Client: The target is a bacterial mercury transporter: MTAIKVEGMSCEHCVQSVTKALESIPGLENIHVDLQKKQAQFTAKGPISMDLVHQAIRKIGFESSDMDS

The starting binder is a nanobody: QLQLVESGGGLVQAGGSLRLSCTASGRPDYMGWFRQGPGKEREFVALIGWSSGRTYYADSVKGRFTISRDNAKNTLYLQMNSLKSEDTAVYYCAAYLWDDSALGFVVYWGKGTRVTVSS

The two are predicted to dock like this:
Amino acid sequence: MTAIKVEGMSCEHCVQSVTKALESIPGLENIHVDLQKKQAQFTAKGPISMDLVHQAIRKIGFESSDMDS
Amino acid sequence: QLQLVESGGGLVQAGGSLRLSCTASGRPDYMGWFRQGPGKEREFVALIGWSSGRTYYADSVKGRFTISRDNAKNTLYLQMNSLKSEDTAVYYCAAYLWDDSALGFVVYWGKGTRVTVSS
């Protein structure tokens, strides 16, 4: 289970957009976006590029970063 | 529609090298390589951001494989050195294009090029 910080989400529509963007990345599974915690959580089938994950979220207008970087 | 054409696969002895190429019909946001070995699921190998040139590798190939691109030719490369039998797979080129209407990436796949590493 991997978690990332997502800043700028304010409503359920934002959660749906982040979820959809992450669903478009090959290998990501079990995606859960938590508005209250300002996090997205997921598992992966094998290695994934975290740059690709962060860019998908940034492209829809939110801030994305690693946990406790 | 983005078209991808891979080449460079073949038979090579363990310890040897191969260079794969993939030519894209348009400019992607990211390109990369995946592979599928016998009886295995398709797995990530390497990715490069097309504008940035930033690279990312699976741990299993780090230090042996090098991903690169030639922006002028819309061509992606994978230099594979120190090949092992476990590198035997069909290698697929992938191109990622961001689609605002889909709110996500659309991923295009090549048909694959076979790499066989013999002992």

Where do they meet?

Consultant: On a helical patch around target L52, A56 and I60, bordered by charged D51 and K59 and by loops carrying P26 and P47. All structures and binding effects here are predictions from computer models, not measurements. Numbering runs sequentially along each chain, without an antibody scheme. "Position" always refers to the binder, while names like L52 belong to the target unless I say otherwise. Each trial builds on the reference, the best design so far.

Client: Trial 1 makes Y to N at position 30, G to A at 49 and F to Y at 105. The tyrosine hydrogen-bonds to D51 and touches L52, the glycine has no steady partner, and the phenylalanine meets S24, L52 and A56. Which way does predicted affinity move?

Consultant: Downward. The new tyrosine adds hydrogen bonds to Q55 and the L52 backbone, and alanine touches D51. Asparagine bonds to S49 instead of D51. Losing the ring at position 30 may outweigh the gains.

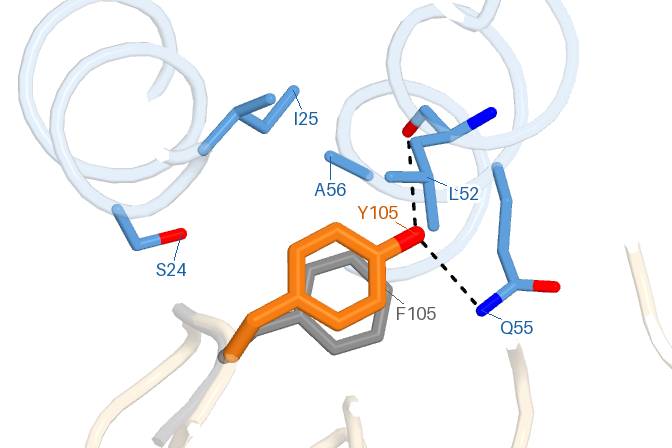
F to Y at position 105, with the old side chain gray, the new one orange, and target S24, L52, Q55 and A56 blue. In every panel, a dashed line is a polar contact in that particular model; only those that persist from model to model count as bonds in the text.

Client: Trial 2 makes Y to M at position 30, W to Y at 98 and V to I at 107. The tyrosine contacts D51 and L52, the tryptophan covers A56, K59 and I60, and the valine touches P26. Does modelled binding survive intact?

Consultant: No, it weakens sharply, and no reliable pose emerges. Removing one ring and shrinking another plausibly leaves too little nonpolar surface against the helix.

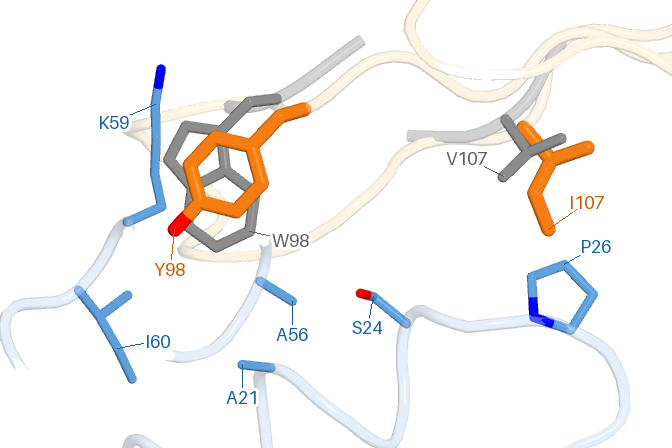
W to Y at position 98 and V to I at 107, near target P26, A56, K59 and I60.

Client: Trial 3 makes L to T at position 47, R to K at 54, W to E at 98 and A to Y at 102. The leucine touches L52, the arginine salt-bridges D51, the tryptophan covers A56, K59 and I60, and the alanine grazes K20. Is that predicted to help or hurt?

Consultant: It hurts badly, leaving the binder's placement uncertain. Glutamate could in principle pair with K59, but probably cannot replace tryptophan's broad face.

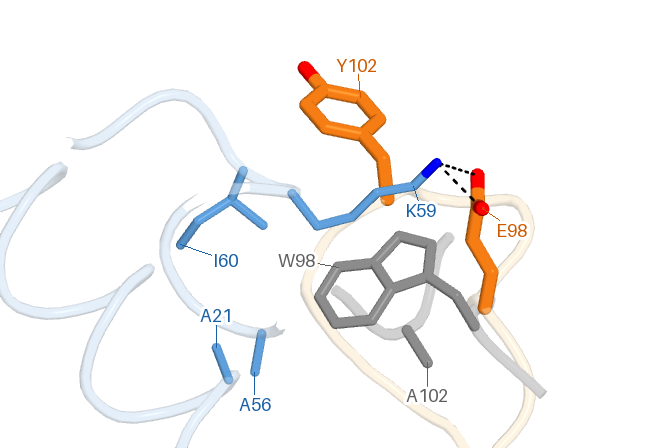
W to E at position 98 and A to Y at 102, near target A21, A56, K59 and I60.

Client: Trial 4 repeats Y to N at position 30, G to A at 49 and F to Y at 105, around D51 and L52. It adds V to T at 106, where valine has no steady contact. Evaluate the effect.

Consultant: Predicted affinity decreases. The new contacts largely repeat those of trial 1. Threonine finds no lasting partner either, which may be why it offers no rescue.

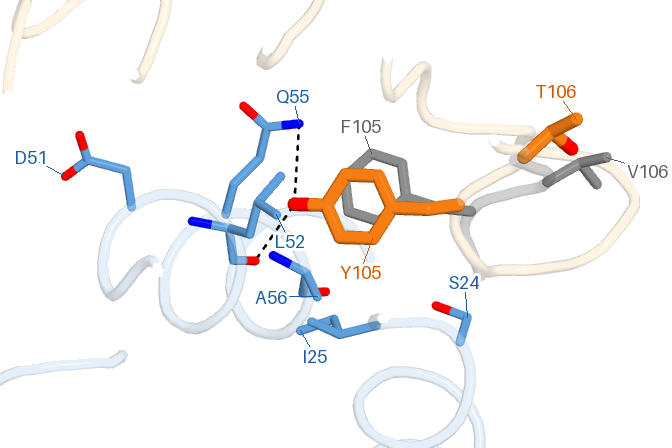
F to Y at position 105 and V to T at 106, near target I25, L52, Q55 and A56.

Client: Trial 5 makes Y to T at position 56, L to Y at 103 and F to W at 105. The tyrosine touches S49, the leucine meets I60 and shares a backbone hydrogen bond with A21, and the phenylalanine rests on L52 and A56. Which way does computed affinity move?

Consultant: Upward, so this becomes the reference. Threonine keeps S49, and the new tyrosine lies against K20. Tryptophan retains the backbone bond to S24, reaches I25 and K59, and hydrogen-bonds to the L52 backbone. Its larger ring and NH donor may explain the gain, though no mutation is isolated.

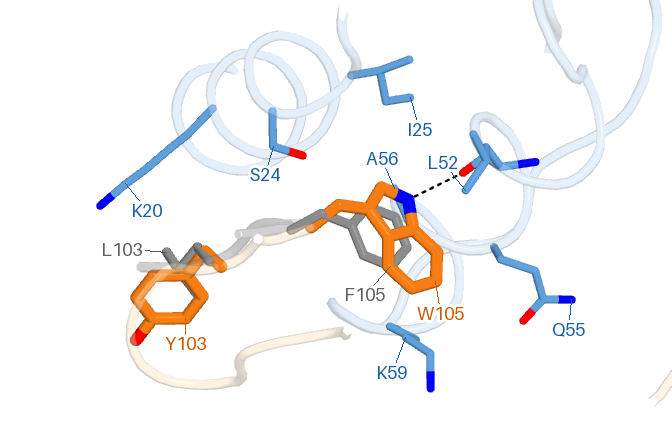
F to W at position 105 and L to Y at 103, near target K20, I25, L52 and K59.

Client: Trial 6 makes Y to N at position 30, T to Y at 56, Y to P at 103 and W to Y at 105. Their current partners include D51, S49, K20 and L52, respectively. Does predicted binding hold up?

Consultant: No, it weakens. Asparagine bonds to S49, position 56 gains P47 and I48, and position 105 bonds to Q55. However, proline only brushes the target, and binder E41 loses its salt bridge with K45. The added contacts apparently fail to compensate.

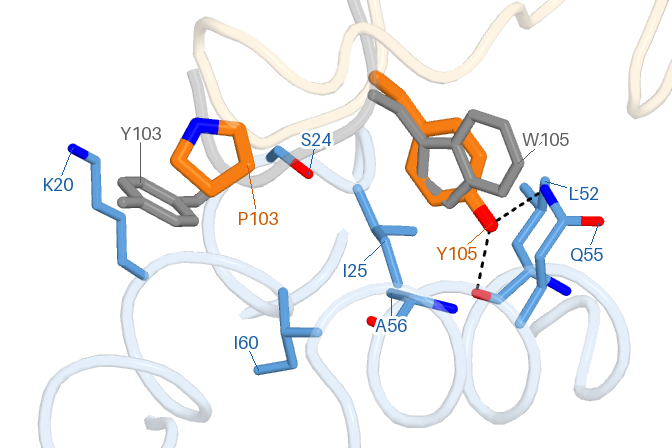
W to Y at position 105 and Y to P at 103, near target K20, L52, Q55 and I60.

Client: Trial 7 makes just Y to N at position 30 and T to Y at 56. The tyrosine sits on D51 and L52, the threonine on S49. Help or hurt?

Consultant: It hurts predicted binding greatly. Asparagine touches L52 and bonds to Q55, while the new tyrosine reaches D51. Since the starting design accommodates tyrosine at position 56, I suspect the lost ring at 30.

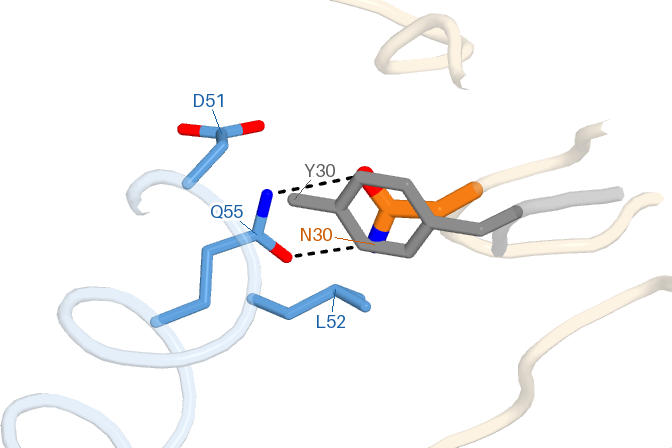
Y to N at position 30, near target D51, L52 and Q55.

Client: Trial 8 makes Y to F at position 96, W to Y at 98 and Y to K at 103. The first touches P26 and L52, the second A56, K59 and I60, and the third K20. Evaluate the effect.

Consultant: Computed affinity decreases steeply. Phenylalanine keeps both partners and lysine touches I60, but position 98 retains only K59. Losing tryptophan's coverage is a likely cost, and adding positive charge near target lysines may be another.

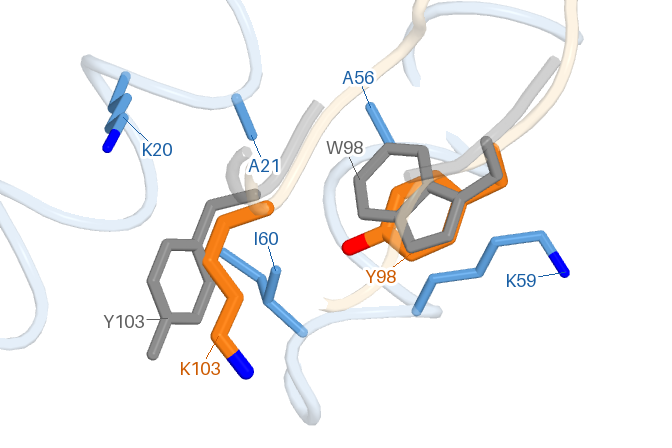
W to Y at position 98 and Y to K at 103, near target K20, A56, K59 and I60.

Client: Trial 9 makes Y to R at position 30, which contacts D51 and L52, and T to H at 56, which contacts S49. Where does predicted affinity go?

Consultant: Far downward, with no dependable pose. Arginine might seem suited to acidic D51, but neighboring L52 may prefer an uncharged ring. Histidine's share is unknown.

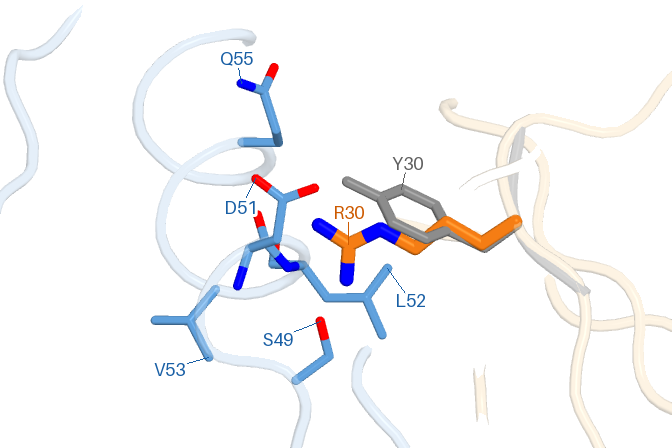
Y to R at position 30, overlaid on the reference pose near target S49, D51, L52 and Q55.

Client: Trial 10 makes Y to L at position 30, Y to F at 96 and W to K at 105. All three existing rings touch L52. Does modelled binding survive?

Consultant: No, it weakens severely, and the binder has no convincing placement. Two rings around L52 disappear, and lysine would probably be costly to bury there.

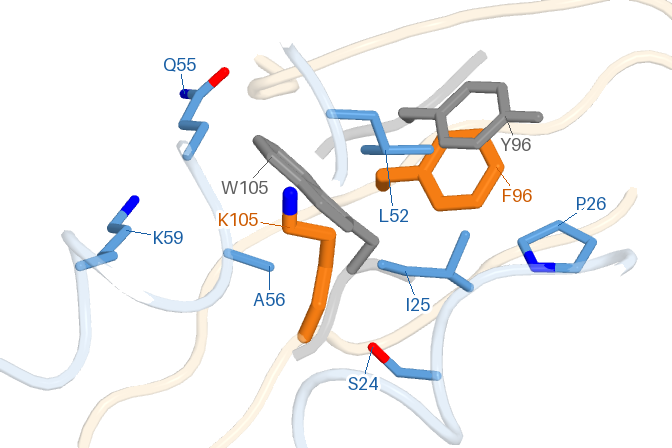
W to K at position 105 and Y to F at 96, near target I25, P26, L52 and K59.

Client: Trial 11 makes Y to R at position 30, T to S at 56, Y to F at 96 and Y to E at 103. Their partners include D51, S49, P26 and K20, respectively. Is that expected to help or hurt?

Consultant: It hurts greatly. Charge pairs with D51 and K20 look possible on paper, but no trustworthy pose supports them. Lost aromatic packing may matter more.

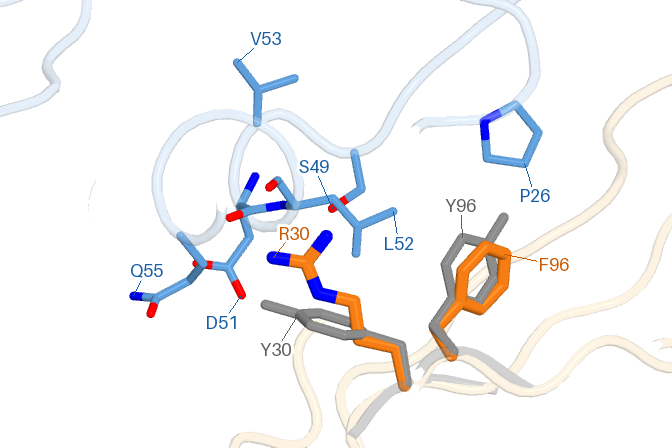
Y to R at position 30 and Y to F at 96, overlaid on the reference pose near target P26, D51 and L52.

Client: Trial 12 makes Y to N at position 30, W to Q at 98 and W to Y at 105. Together these rings line the helix from D51 to I60. Evaluate the effect.

Consultant: Predicted affinity decreases sharply, and the contacts cannot be placed with confidence. Two small polar amides are probably poor substitutes for rings on this surface.

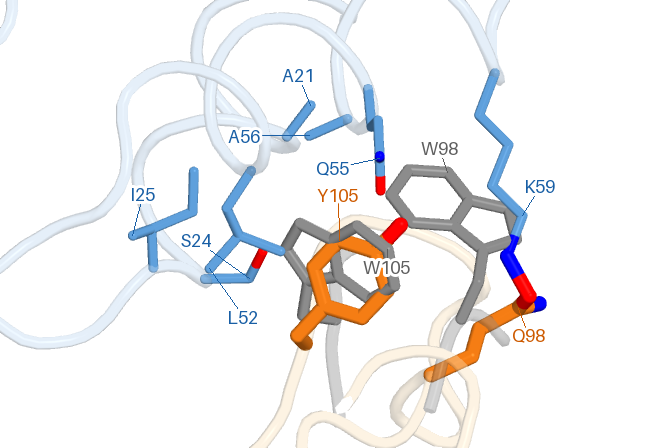
W to Y at position 105 and W to Q at 98, near target I25, L52, A56 and K59.

Client: Trial 13 makes Y to L at position 30, R to K at 54, T to V at 56 and W to L at 105. Both rings touch L52, the arginine now only grazes D51, and the threonine meets S49. Which way does computed affinity move?

Consultant: Steeply downward, without a reliable pose. Hydrophobicity alone may be insufficient, since leucine lacks a ring's flat face and reach.

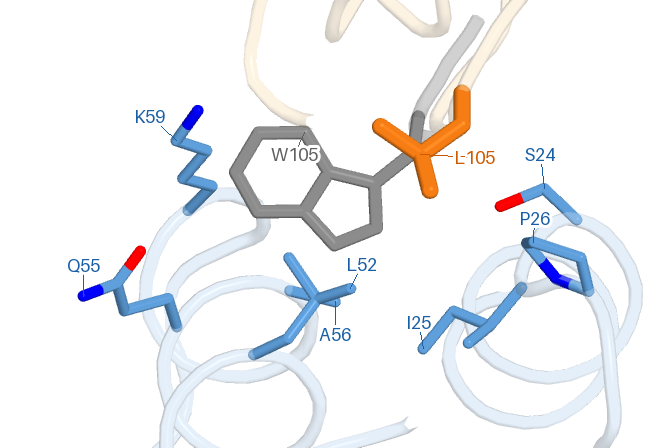
W to L at position 105, near target S24, I25, L52 and K59.

Client: Trial 14 makes Y to N at position 30, W to F at 98, A to S at 102 and W to Y at 105. The rings span D51 to I60, and the alanine skims K20. Does predicted binding stay intact?

Consultant: No, it weakens greatly. Phenylalanine keeps A56, K59 and I60, and serine still skims K20, but position 30 loses D51 and position 105 loses K59. With so much retained, the contacts don't explain the size of the drop.

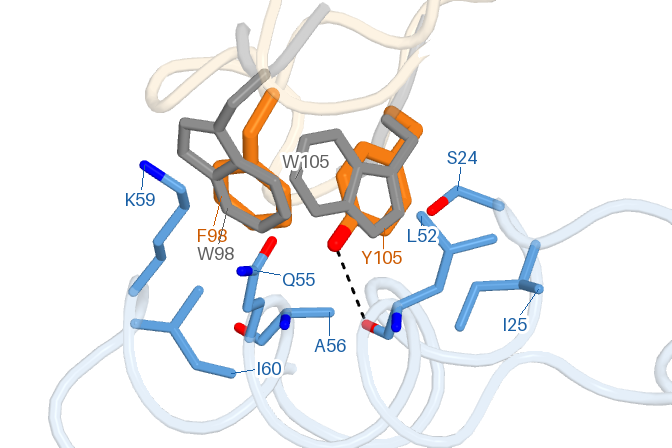
W to Y at position 105 and W to F at 98, near target L52, A56, K59 and I60.

Client: Trial 15 makes Y to F at position 30 and Y to Q at 103. The first tyrosine hydrogen-bonds to D51 and touches L52, and the second leans on K20. Help or hurt?

Consultant: It helps predicted binding, and both mutations join the reference. Phenylalanine gives up the hydrogen bond but lies against D51, L52 and Q55, while glutamine touches I60. This suggests that the ring matters more than the hydroxyl, although either mutation could supply the gain.

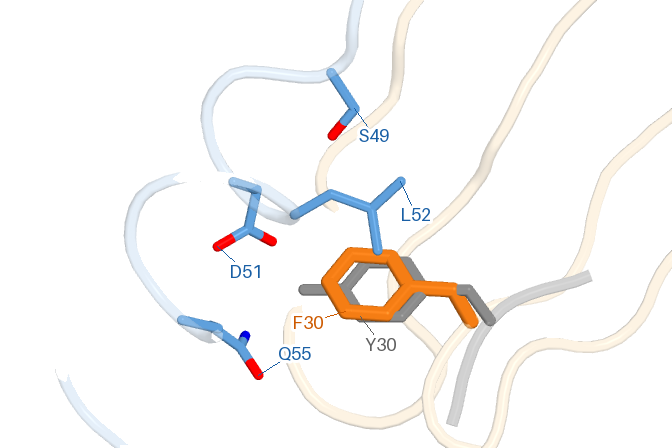
Y to F at position 30, near target S49, D51, L52 and Q55.

Client: Trial 16 makes F to Q at position 30, replacing that ring on D51, L52 and Q55, and A to D at 102, which brushes K20. Evaluate the effect.

Consultant: Modelled affinity decreases sharply, leaving no credible pose. Any attraction between aspartate and K20 seems unable to offset the missing ring.

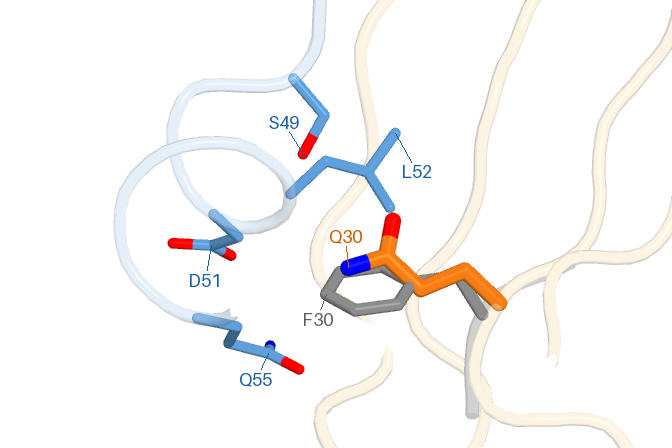
F to Q at position 30, near target S49, D51, L52 and Q55.

Client: Trial 17 makes Y to N at position 96, W to L at 98, G to L at 104 and V to A at 107. The tyrosine and valine share P26, the tryptophan covers A56, K59 and I60, and the glycine grazes S24. Where does predicted affinity go?

Consultant: Far downward, and the pose is uncertain. Three contacting side chains shrink, probably sacrificing packing, and replacing glycine may also strain the loop.

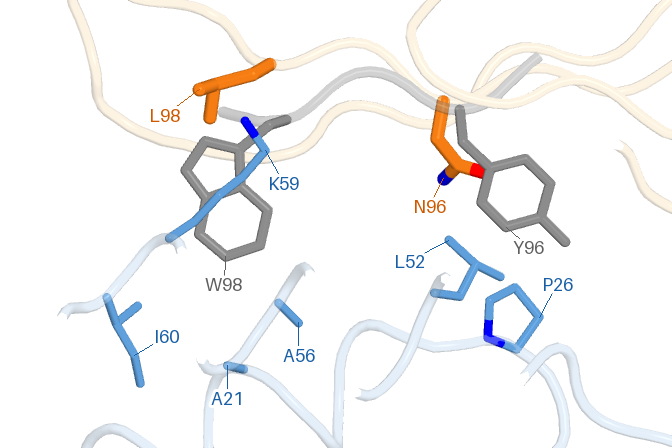
W to L at position 98 and Y to N at 96, overlaid on the reference pose near target P26, L52, A56 and I60.

Client: Trial 18 makes L to F at position 47, S to T at 52, R to D at 54 and G to N at 104. The leucine touches L52, the serine brushes D51, the arginine salt-bridges it, and the glycine skims S24. Does computed binding survive?

Consultant: No, it weakens severely, with no dependable placement. Aspartate would face D51 with a like charge, a plausible source of repulsion, though the other mutations may contribute.

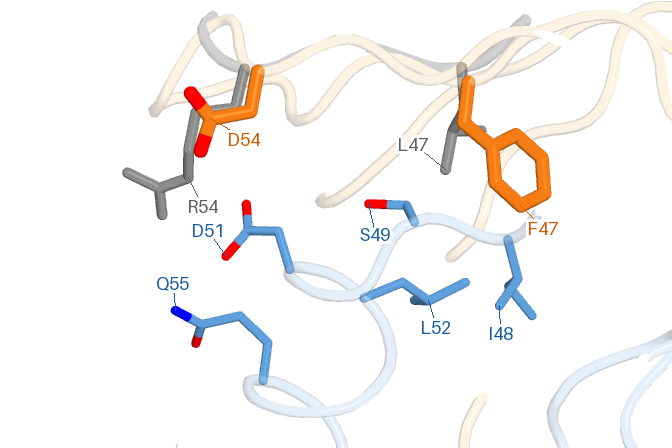
L to F at position 47 and R to D at 54, near target S49, D51 and L52.

Client: Trial 19 makes L to V at position 47, T to F at 56, W to Y at 105 and V to T at 106. The leucine touches L52, the threonine S49, and the tryptophan I25, L52, A56 and K59. The valine has no steady partner. Help or hurt?

Consultant: It helps predicted binding and becomes the reference. The new valine only grazes the target and threonine stays unengaged, but phenylalanine spreads across P47, I48 and S49. Tyrosine preserves most of tryptophan's contacts, including the bond to the L52 backbone. Broader loop packing may drive the gain.

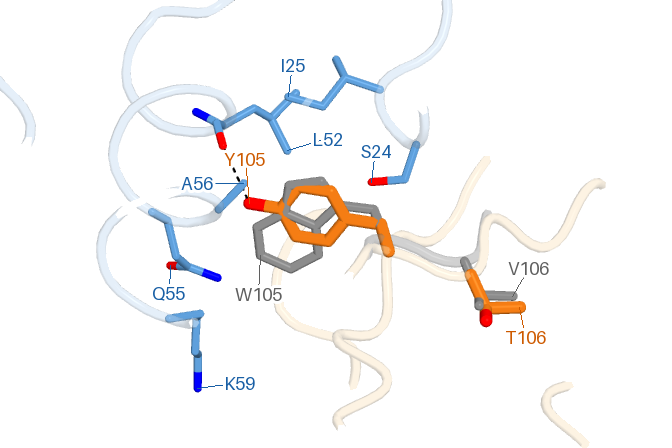
W to Y at position 105 and V to T at 106, near target S24, I25, L52 and A56.

Client: Which design comes out best overall?

Consultant: That one, built through trials 5, 15 and 19 and predicted to bind far better than the start. It differs at binder F30, V47, F56, Q103, Y105 and T106: QLQLVESGGGLVQAGGSLRLSCTASGRPDFMGWFRQGPGKEREFVAVIGWSSGRTFYADSVKGRFTISRDNAKNTLYLQMNSLKSEDTAVYYCAAYLWDDSAQGYTVYWGKGTRVTVSS

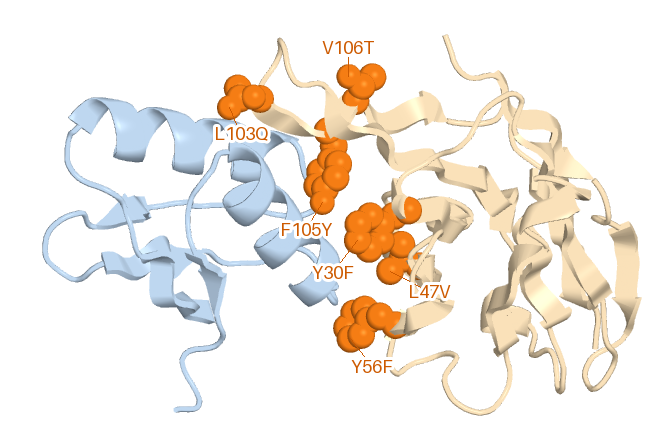
The final complex, with the target pale blue, the binder pale orange and side chains that differ from the start as orange spheres.

Client: What does this target want from a binder?

Consultant: The predictions favor aromatic rings around target L52: phenylalanine or tyrosine at position 30, tyrosine at 96, and tyrosine or tryptophan at 105, where either can hydrogen-bond to the target backbone. They also favor tryptophan at position 98 over A56, K59 and I60. Every trial replacing it fares far worse, though always alongside other mutations.

At the edges, the favored design pairs binder R54 with target D51 and binder E41 with target K45. It sets binder F44 and F56 against target P47, and binder F34 and V107 against target P26. Positions 56 and 103 appear to accept varied side chains.

The predictions argue against nonaromatic residues at positions 30 and 105, a smaller side chain at 98, and negative charge at 54, and they suggest that extra hydrogen bonds are a poor trade for a well-placed ring.